# Minibinder interactions with a helical site on an archaeal acyltransferase

The target was an acyltransferase, or possibly one domain of it, from an unclassified member of Candidatus Micrarchaeota. Its binding site was a helical surface near the N-terminus, where nonpolar side chains lay alongside arginines and a lysine. The structures and binding effects described here were all computed, and none should be taken as an experimental result.

Target sequence: MFISASRYAPSLALKRFLLRMTGMKVGKDAAVGLMAMFDVFYPELIELGENCIIGYNVTILAHEFLRDGLRTGKTIVGKDAMVGANATVLAGVEIGDGAVVSAASLVDGDVPADSFAKGNPMQVLKRAEYFNK

Starting binder, a 92-residue minibinder: SAQHFNKEEEVQLNRILSIIQRVLGLSDENVELLRSVAGKALIENISGMSDKEAEAFVEKQRDSFAEFLDAVRQDLKQGMTKAELAEMVKNN

Predicted complex (target, then binder):
Amino acid sequence: MFISASRYAPSLALKRFLLRMTGMKVGKDAAVGLMAMFDVFYPELIELGENCIIGYNVTILAHEFLRDGLRTGKTIVGKDAMVGANATVLAGVEIGDGAVVSAASLVDGDVPADSFAKGNPMQVLKRAEYFNK
Amino acid sequence: SAQHFNKEEEVQLNRILSIIQRVLGLSDENVELLRSVAGKALIENISGMSDKEAEAFVEKQRDSFAEFLDAVRQDLKQGMTKAELAEMVKNN
Repeated sequence: MFISASRYAPSLALKRFLLRMTGMKVGKDAAVGLMAMFDVFYPELIELGENCIIGYNVTILAHEFLRDGLRTGKTIVGKDAMVGANATVLAGVEIGDGAVVSAASLVDGDVPADSFAKGNPMQVLKRAEYFNK
Repeated sequence: SAQHFNKEEEVQLNRILSIIQRVLGLSDENVELLRSVAGKALIENISGMSDKEAEAFVEKQRDSFAEFLDAVRQDLKQGMTKAELAEMVKNN
């Protein structure tokens, strides 16, 4: 169903511009899918790495409202990382360079570089082990 | 049709575009592209800044503005209208 990235180039560049206007750090060639939702209150605490892919309907947060206060955290998607459609990334999580988050995952902790994360609760596997099966 | 602005929005947008034009050295044509395609987004994200804050922000975003304008010009060459581009920007 996905066609080459060149078909989305105009809308991807416009999307990067709009996100950058919020104060978010958005790396070169980052591709943000339709319906992706970013923290409304603290977009400047979100960093999207160069050439990363943010899937359809992904949610990336940088804050939590708690009964006794507000907690914020810098949320980072690494260079060349891929966040699968419908995943939720909680505040303060670092997704390492080249990491892959499976669709519909809850990312409630850091994902090491070049690893694979899936599910709720989240499980982390080595990327080579997952893709070699 | 292009984006529409009420009087308060027009005042803020004219202020914002004047800052952008001065800081980046943009032609009047490029300023009108920003107004037509991104005016609502500029108001939403920049109108709350002081002039000094806006100037610093715009300078930091110099490459982003250049990338945006290049993308808009390419899309217009490909036959998209300013109204279509404004709608894409609005829906983000």

The starting design met the target's Leu14, Phe17, Leu18 and Met21 with side chains from its second, third and fourth helices. Binder Glu67 formed salt bridges with target Arg16 and Arg20. Every mutation was made in the binder, and each variant was compared with the parent sequence, meaning the best design up to that point.

## The nonpolar face from Leu14 to Met21

The first variant combined phenylalanine 65 to leucine, methionine 88 to arginine and valine 89 to isoleucine. In the parent, Phe65 in helix 3 lay against target Phe17 and Met21, while in helix 4 Met88 touched target Ser11 and Leu14, and Val89 touched Leu18. The variant was predicted to bind far worse and could not be placed reliably on the target. A smaller side chain at 65 or a charge beside target Leu14 may have contributed, but the effects could not be separated.

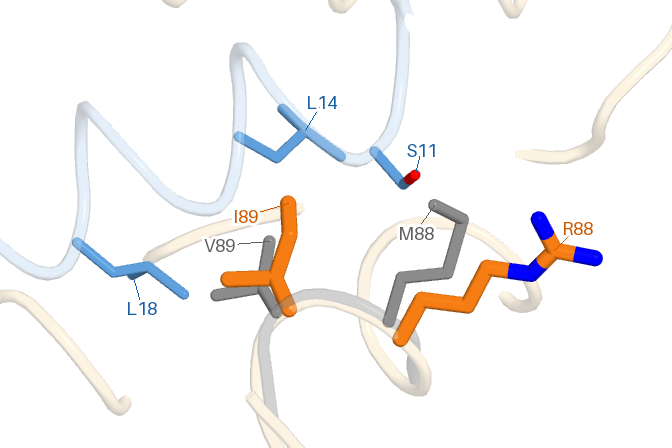
Methionine 88 to arginine and valine 89 to isoleucine, overlaid on the parent's pose, with old side chains in gray, new ones in orange and target Ser11, Leu14 and Leu18 in blue. The close-ups each come from a single predicted structure, whose polar contacts are dashed; the text goes by what most predictions agree on, which may be fewer bonds.

Alanine 38 to proline changed a helix 2 residue that only grazed target Phe17. Predicted binding was worse, and the binder's position became uncertain. Proline restricts the backbone and lacks an amide hydrogen, which may have mattered in this parent, but no contacts were available to explain the result.

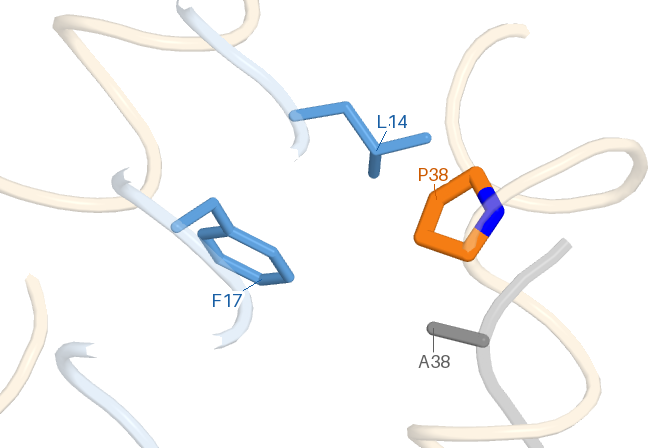
Alanine 38 to proline, near target Leu14 and Phe17.

Phenylalanine 65 to arginine replaced the ring that rested on target Phe17 and Met21. This variant was predicted to bind far worse, with no dependable binding arrangement. A charged group was probably a poor partner for these nonpolar residues, since burying it would cost its interactions with water.

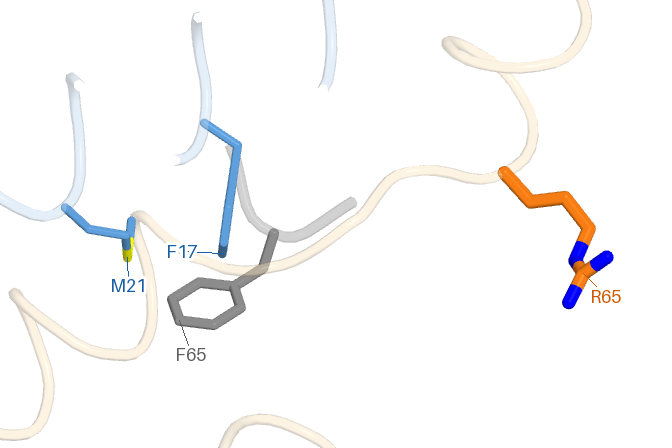
Phenylalanine 65 to arginine, overlaid on the parent's pose beside target Phe17 and Met21.

The same ring, with its contacts to target Phe17 and Met21, was exchanged in phenylalanine 65 to serine. The prediction was for much worse binding, and the complex was poorly defined. That a small polar residue fared badly, as a long charged one had, suggested a need for nonpolar bulk here.

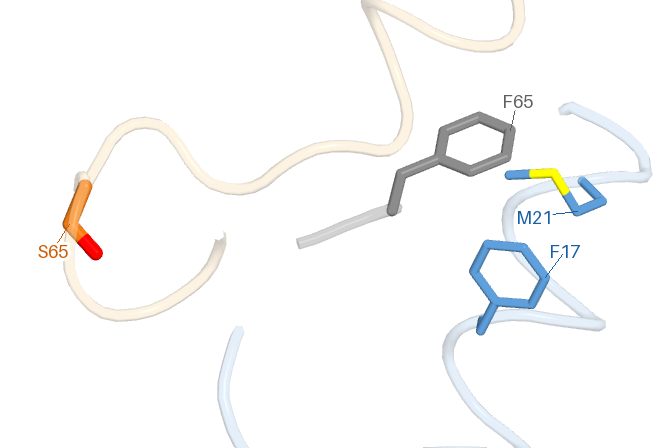
Phenylalanine 65 to serine, overlaid on the parent's pose with target Phe17 and Met21.

Asparagine 45 to methionine altered a helix 2 residue lying against target Met21 and Thr22. The variant was predicted to bind worse, and its placement was unreliable. Although methionine is more hydrophobic, the shorter, polar asparagine may have been a better fit at this edge of the patch.

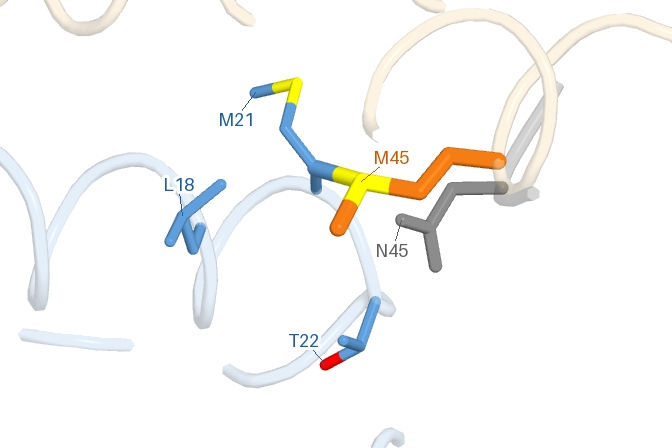
Asparagine 45 to methionine, with target Leu18, Met21 and Thr22.

Alanine 38 to aspartate revisited the light contact with target Phe17. Binding was predicted to be far worse, and no convincing complex emerged. A carboxylate next to an aromatic ring would probably lose hydration without finding a compensating partner.

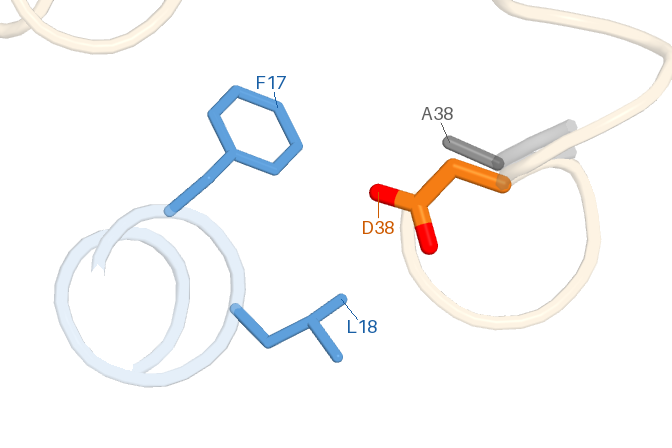
Alanine 38 to aspartate, superposed on the parent's pose near target Phe17 and Leu18.

In helix 3, phenylalanine 57 to tryptophan enlarged a ring that contacted target Met21. This variant was predicted to bind worse and had no well-supported position on the target. The larger indole may have crowded a space that suited phenylalanine.

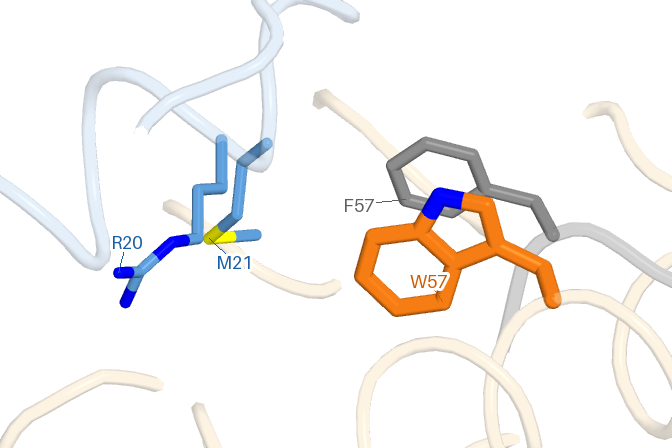
Phenylalanine 57 to tryptophan, beside target Arg20 and Met21.

Methionine 88 to proline replaced the helix 4 side chain touching target Ser11 and Leu14. Far worse binding was predicted, again without a trustworthy model of the complex. Proline could have distorted the helix as well as shortening the reach toward Leu14. None of these mutations was kept, so the starting design remained the parent sequence.

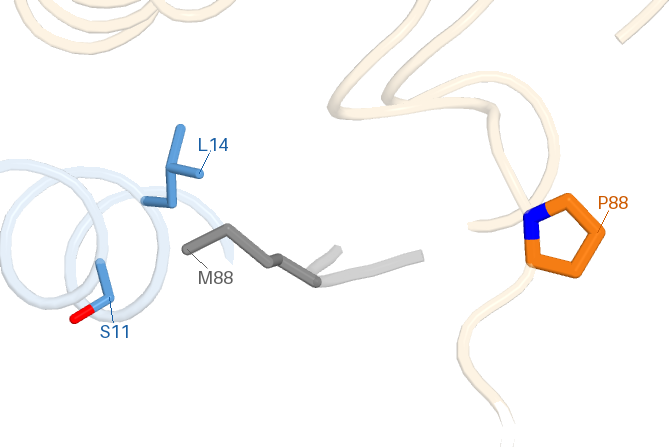
Methionine 88 to proline, overlaid on the parent's pose with target Ser11 and Leu14.

## The Pro10 end of the site

Aspartate 75 to tyrosine changed a helix 3 residue whose only steady contact was with target Pro10. The variant was predicted to bind far better and became the parent sequence. Tyr75 lay against target Arg7, Pro10, Ser11 and Leu14 and hydrogen-bonded to the backbone of Arg7 and Ser11. Binder Ala71 and Gln74 also came into contact with Pro10. Tyrosine probably suited this spot because its ring could cover nonpolar surface while its hydroxyl reached the target's main chain.

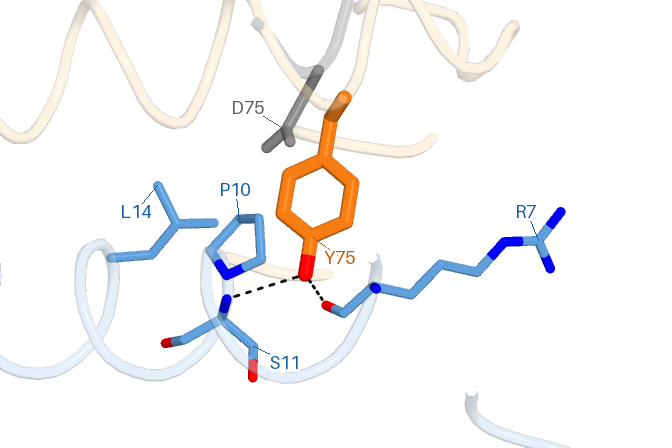
Aspartate 75 to tyrosine, among target Arg7, Pro10, Ser11 and Leu14.

Methionine 80 to tryptophan affected a loop residue with no consistent target contact. Predicted binding was worse, and the mutation was dropped. Trp80 reached target Arg7 and binder Met88 reached Pro10, but binder Ala71 and Gln74 lost their contacts with Pro10. Tyr75 also exchanged its hydrogen bond to the backbone of target Arg7 for one to Ala9. The bulky ring seemed to have gained its contact by shifting a more favorable arrangement nearby.

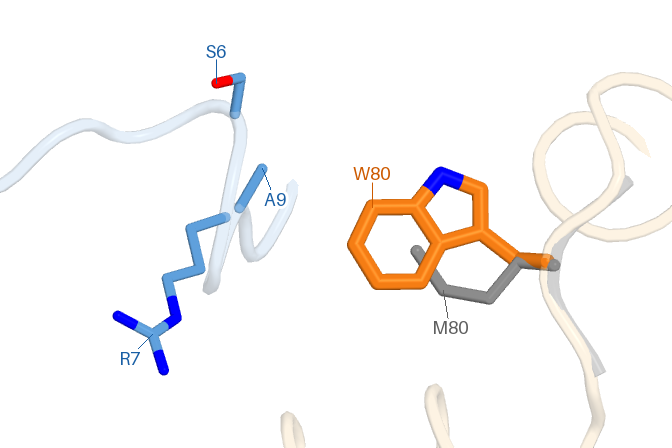
Methionine 80 to tryptophan near target Ser6, Arg7 and Ala9, with the parent binder overlaid on the variant's pose.

## Positions around the central patch and elsewhere on the binder

The next variant carried alanine 38 to glutamate, valine 72 to phenylalanine and valine 89 to asparagine. Ala38 and Val72 had lightly touched target Phe17 and Leu14, respectively, and Val89 had rested on Leu18. The combination was predicted to bind far worse, lacked a reliable placement and was discarded. Glutamate may have shared aspartate's difficulty at position 38, but crowding at 72 or polarity at 89 could equally have been responsible.

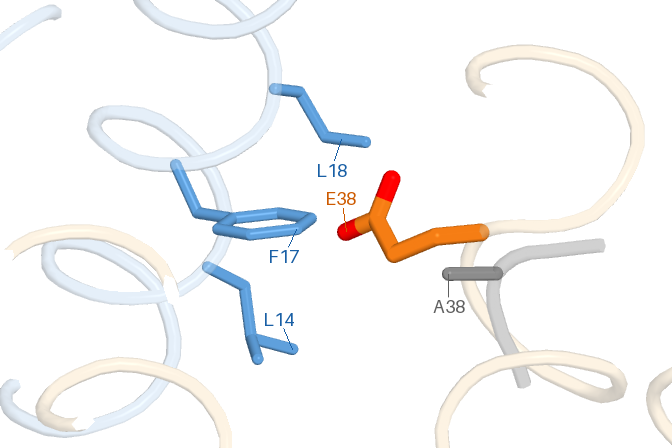
Alanine 38 to glutamate, overlaid on the parent's pose with target Leu14, Phe17 and Leu18.

Alanine 38 to proline was then combined with alanine 41 to valine and lysine 82 to proline. In helix 2, Ala38 skimmed target Phe17 and Ala41 skimmed Leu18, whereas Lys82 in helix 4 had no stable target contact. This variant was predicted to bind better, and all three mutations were carried forward. Pro38 now sat against target Phe17 and Val41 against Leu18 and Met21, while Pro82 made no steady contact. Slightly larger nonpolar side chains may have filled gaps over the patch, although no single mutation could be credited. Pro38 had been unfavorable alone in the starting design, so its effect may have depended on its companions or on Tyr75.

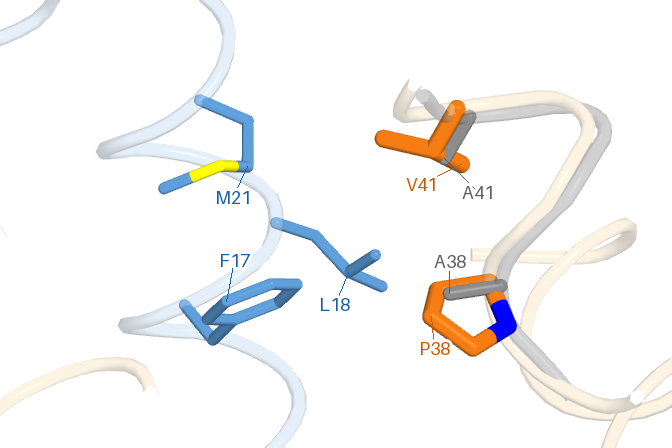
Alanine 41 to valine and alanine 38 to proline, with target Phe17, Leu18 and Met21.

Lysine 7 to proline changed a residue in the binder's first helix that made no regular contact with the target. The variant was predicted to bind about as well as the parent and was not retained. The proline likewise stayed clear of the target, which probably explained the lack of effect, although binder Asn92 lost its contact with target Lys15.

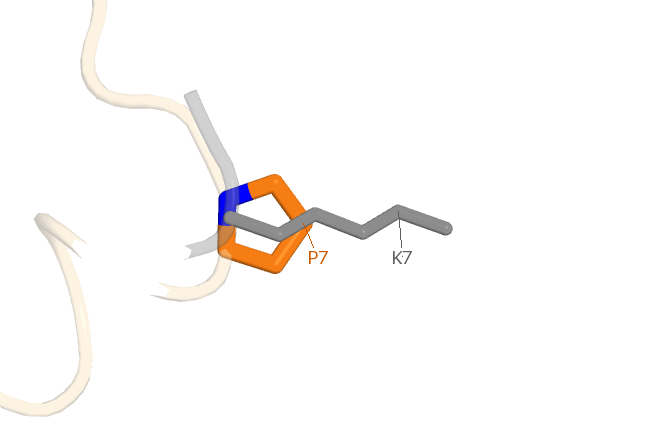
Lysine 7 to proline in the binder, with no target residue close enough to be drawn.

Valine 72 to alanine shortened a helix 3 side chain that brushed target Leu14. Worse binding was predicted, and valine was kept. Ala72 still brushed Leu14, so the target contacts did not account for the difference. Valine may have helped support the binder's own packing.

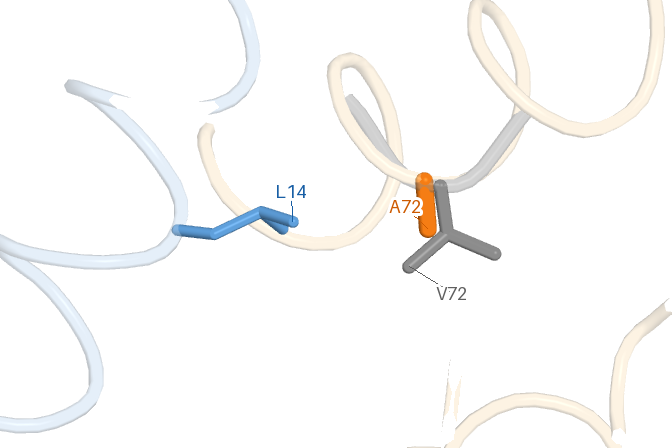
Valine 72 to alanine, next to target Leu14.

## The polar rim and the binder's C-terminus

Glutamate 67 to arginine, tyrosine 75 to glutamate and methionine 88 to alanine were introduced together. Glu67 had touched target Ala13 and formed salt bridges with Arg16 and Arg20. Tyr75 had covered target Pro10 and Leu14 and hydrogen-bonded to the backbone of Arg7 and Ser11, while Met88 by now only grazed Leu14. The variant was predicted to bind far worse, gave no credible complex and was set aside. Repulsion from the target's arginines and loss of the tyrosine ring were both plausible causes, but neither was isolated.

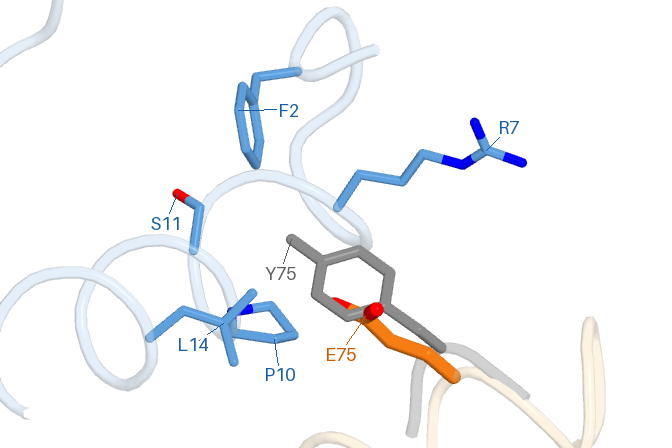
Tyrosine 75 to glutamate, overlaid on the parent's pose with target Phe2, Arg7, Pro10, Ser11 and Leu14.

Asparagine 92 to methionine changed the binder's C-terminal residue, which lay against target Lys15 and Leu18. This variant was predicted to bind better and replaced the parent sequence. Met92 kept those contacts, extended to target Ser11 and Leu14, and hydrogen-bonded to Lys15 through its own backbone. Its flexible, nonpolar side chain probably covered the leucines more effectively than the short amide had.

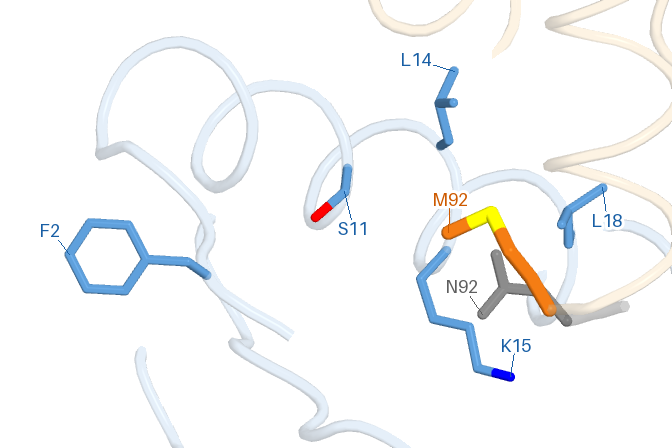
Asparagine 92 to methionine, with target Phe2, Ser11, Leu14, Lys15 and Leu18.

Glutamine 74 to isoleucine altered a helix 3 residue in contact with target Pro10. Predicted binding was essentially unchanged, and the mutation was not adopted. Ile74 also touched Pro10, suggesting that either side chain could supply this peripheral contact.

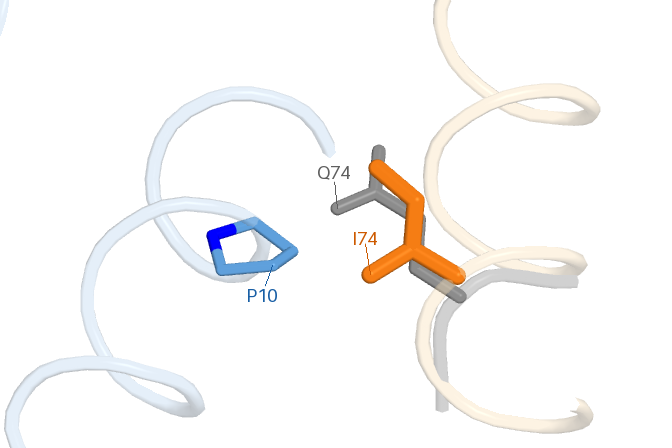
Glutamine 74 to isoleucine, beside target Pro10.

## The interface as a whole

The best design carried Pro38, Val41, Tyr75, Pro82 and Met92. It was predicted to bind far better than the starting design, and its interface was modelled with confidence.

Final sequence: SAQHFNKEEEVQLNRILSIIQRVLGLSDENVELLRSVPGKVLIENISGMSDKEAEAFVEKQRDSFAEFLDAVRQYLKQGMTPAELAEMVKNM

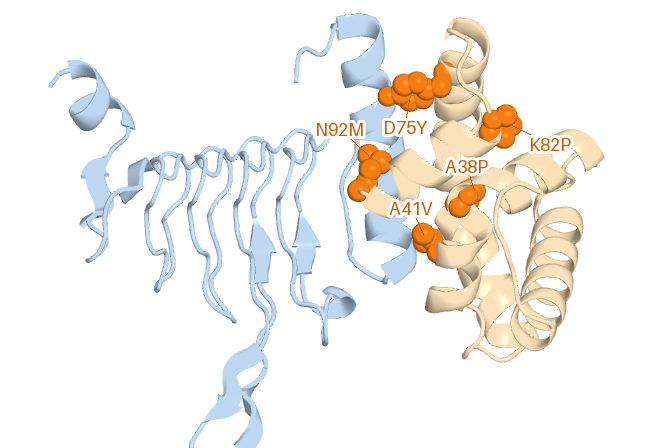
The final complex, with the target in pale blue, the binder in pale orange and side chains differing from the start as orange spheres.

The predictions favored close nonpolar coverage of the target's Leu14, Phe17, Leu18 and Met21. On the binder, this came from phenylalanines at 57, 65 and 68, compact side chains at 38, 41 and 89, and methionine at 92. At the Pro10 end of the target, they strongly favored tyrosine at binder position 75, combining an aromatic ring with hydrogen bonds to the target backbone. Position 74 accepted either glutamine or isoleucine.

Polar residues lined the rim of the preferred model. Binder Glu67 paired with target Arg16 and Arg20, Ser64 hydrogen-bonded to Arg20, and Gln78 hydrogen-bonded to Arg7 and the backbone of Ser6, although none of these was tested alone.

The predictions disfavored arginine or serine at 65, aspartate at 38, proline at 88 and trimming of Val72. Nor did they reward hydrophobic bulk everywhere: methionine at 45 and tryptophan at 57 or 80 all lowered predicted binding. They favored nonpolar side chains sized to the available space over the central patch, with charged and hydrogen-bonding groups placed where the target offered a partner.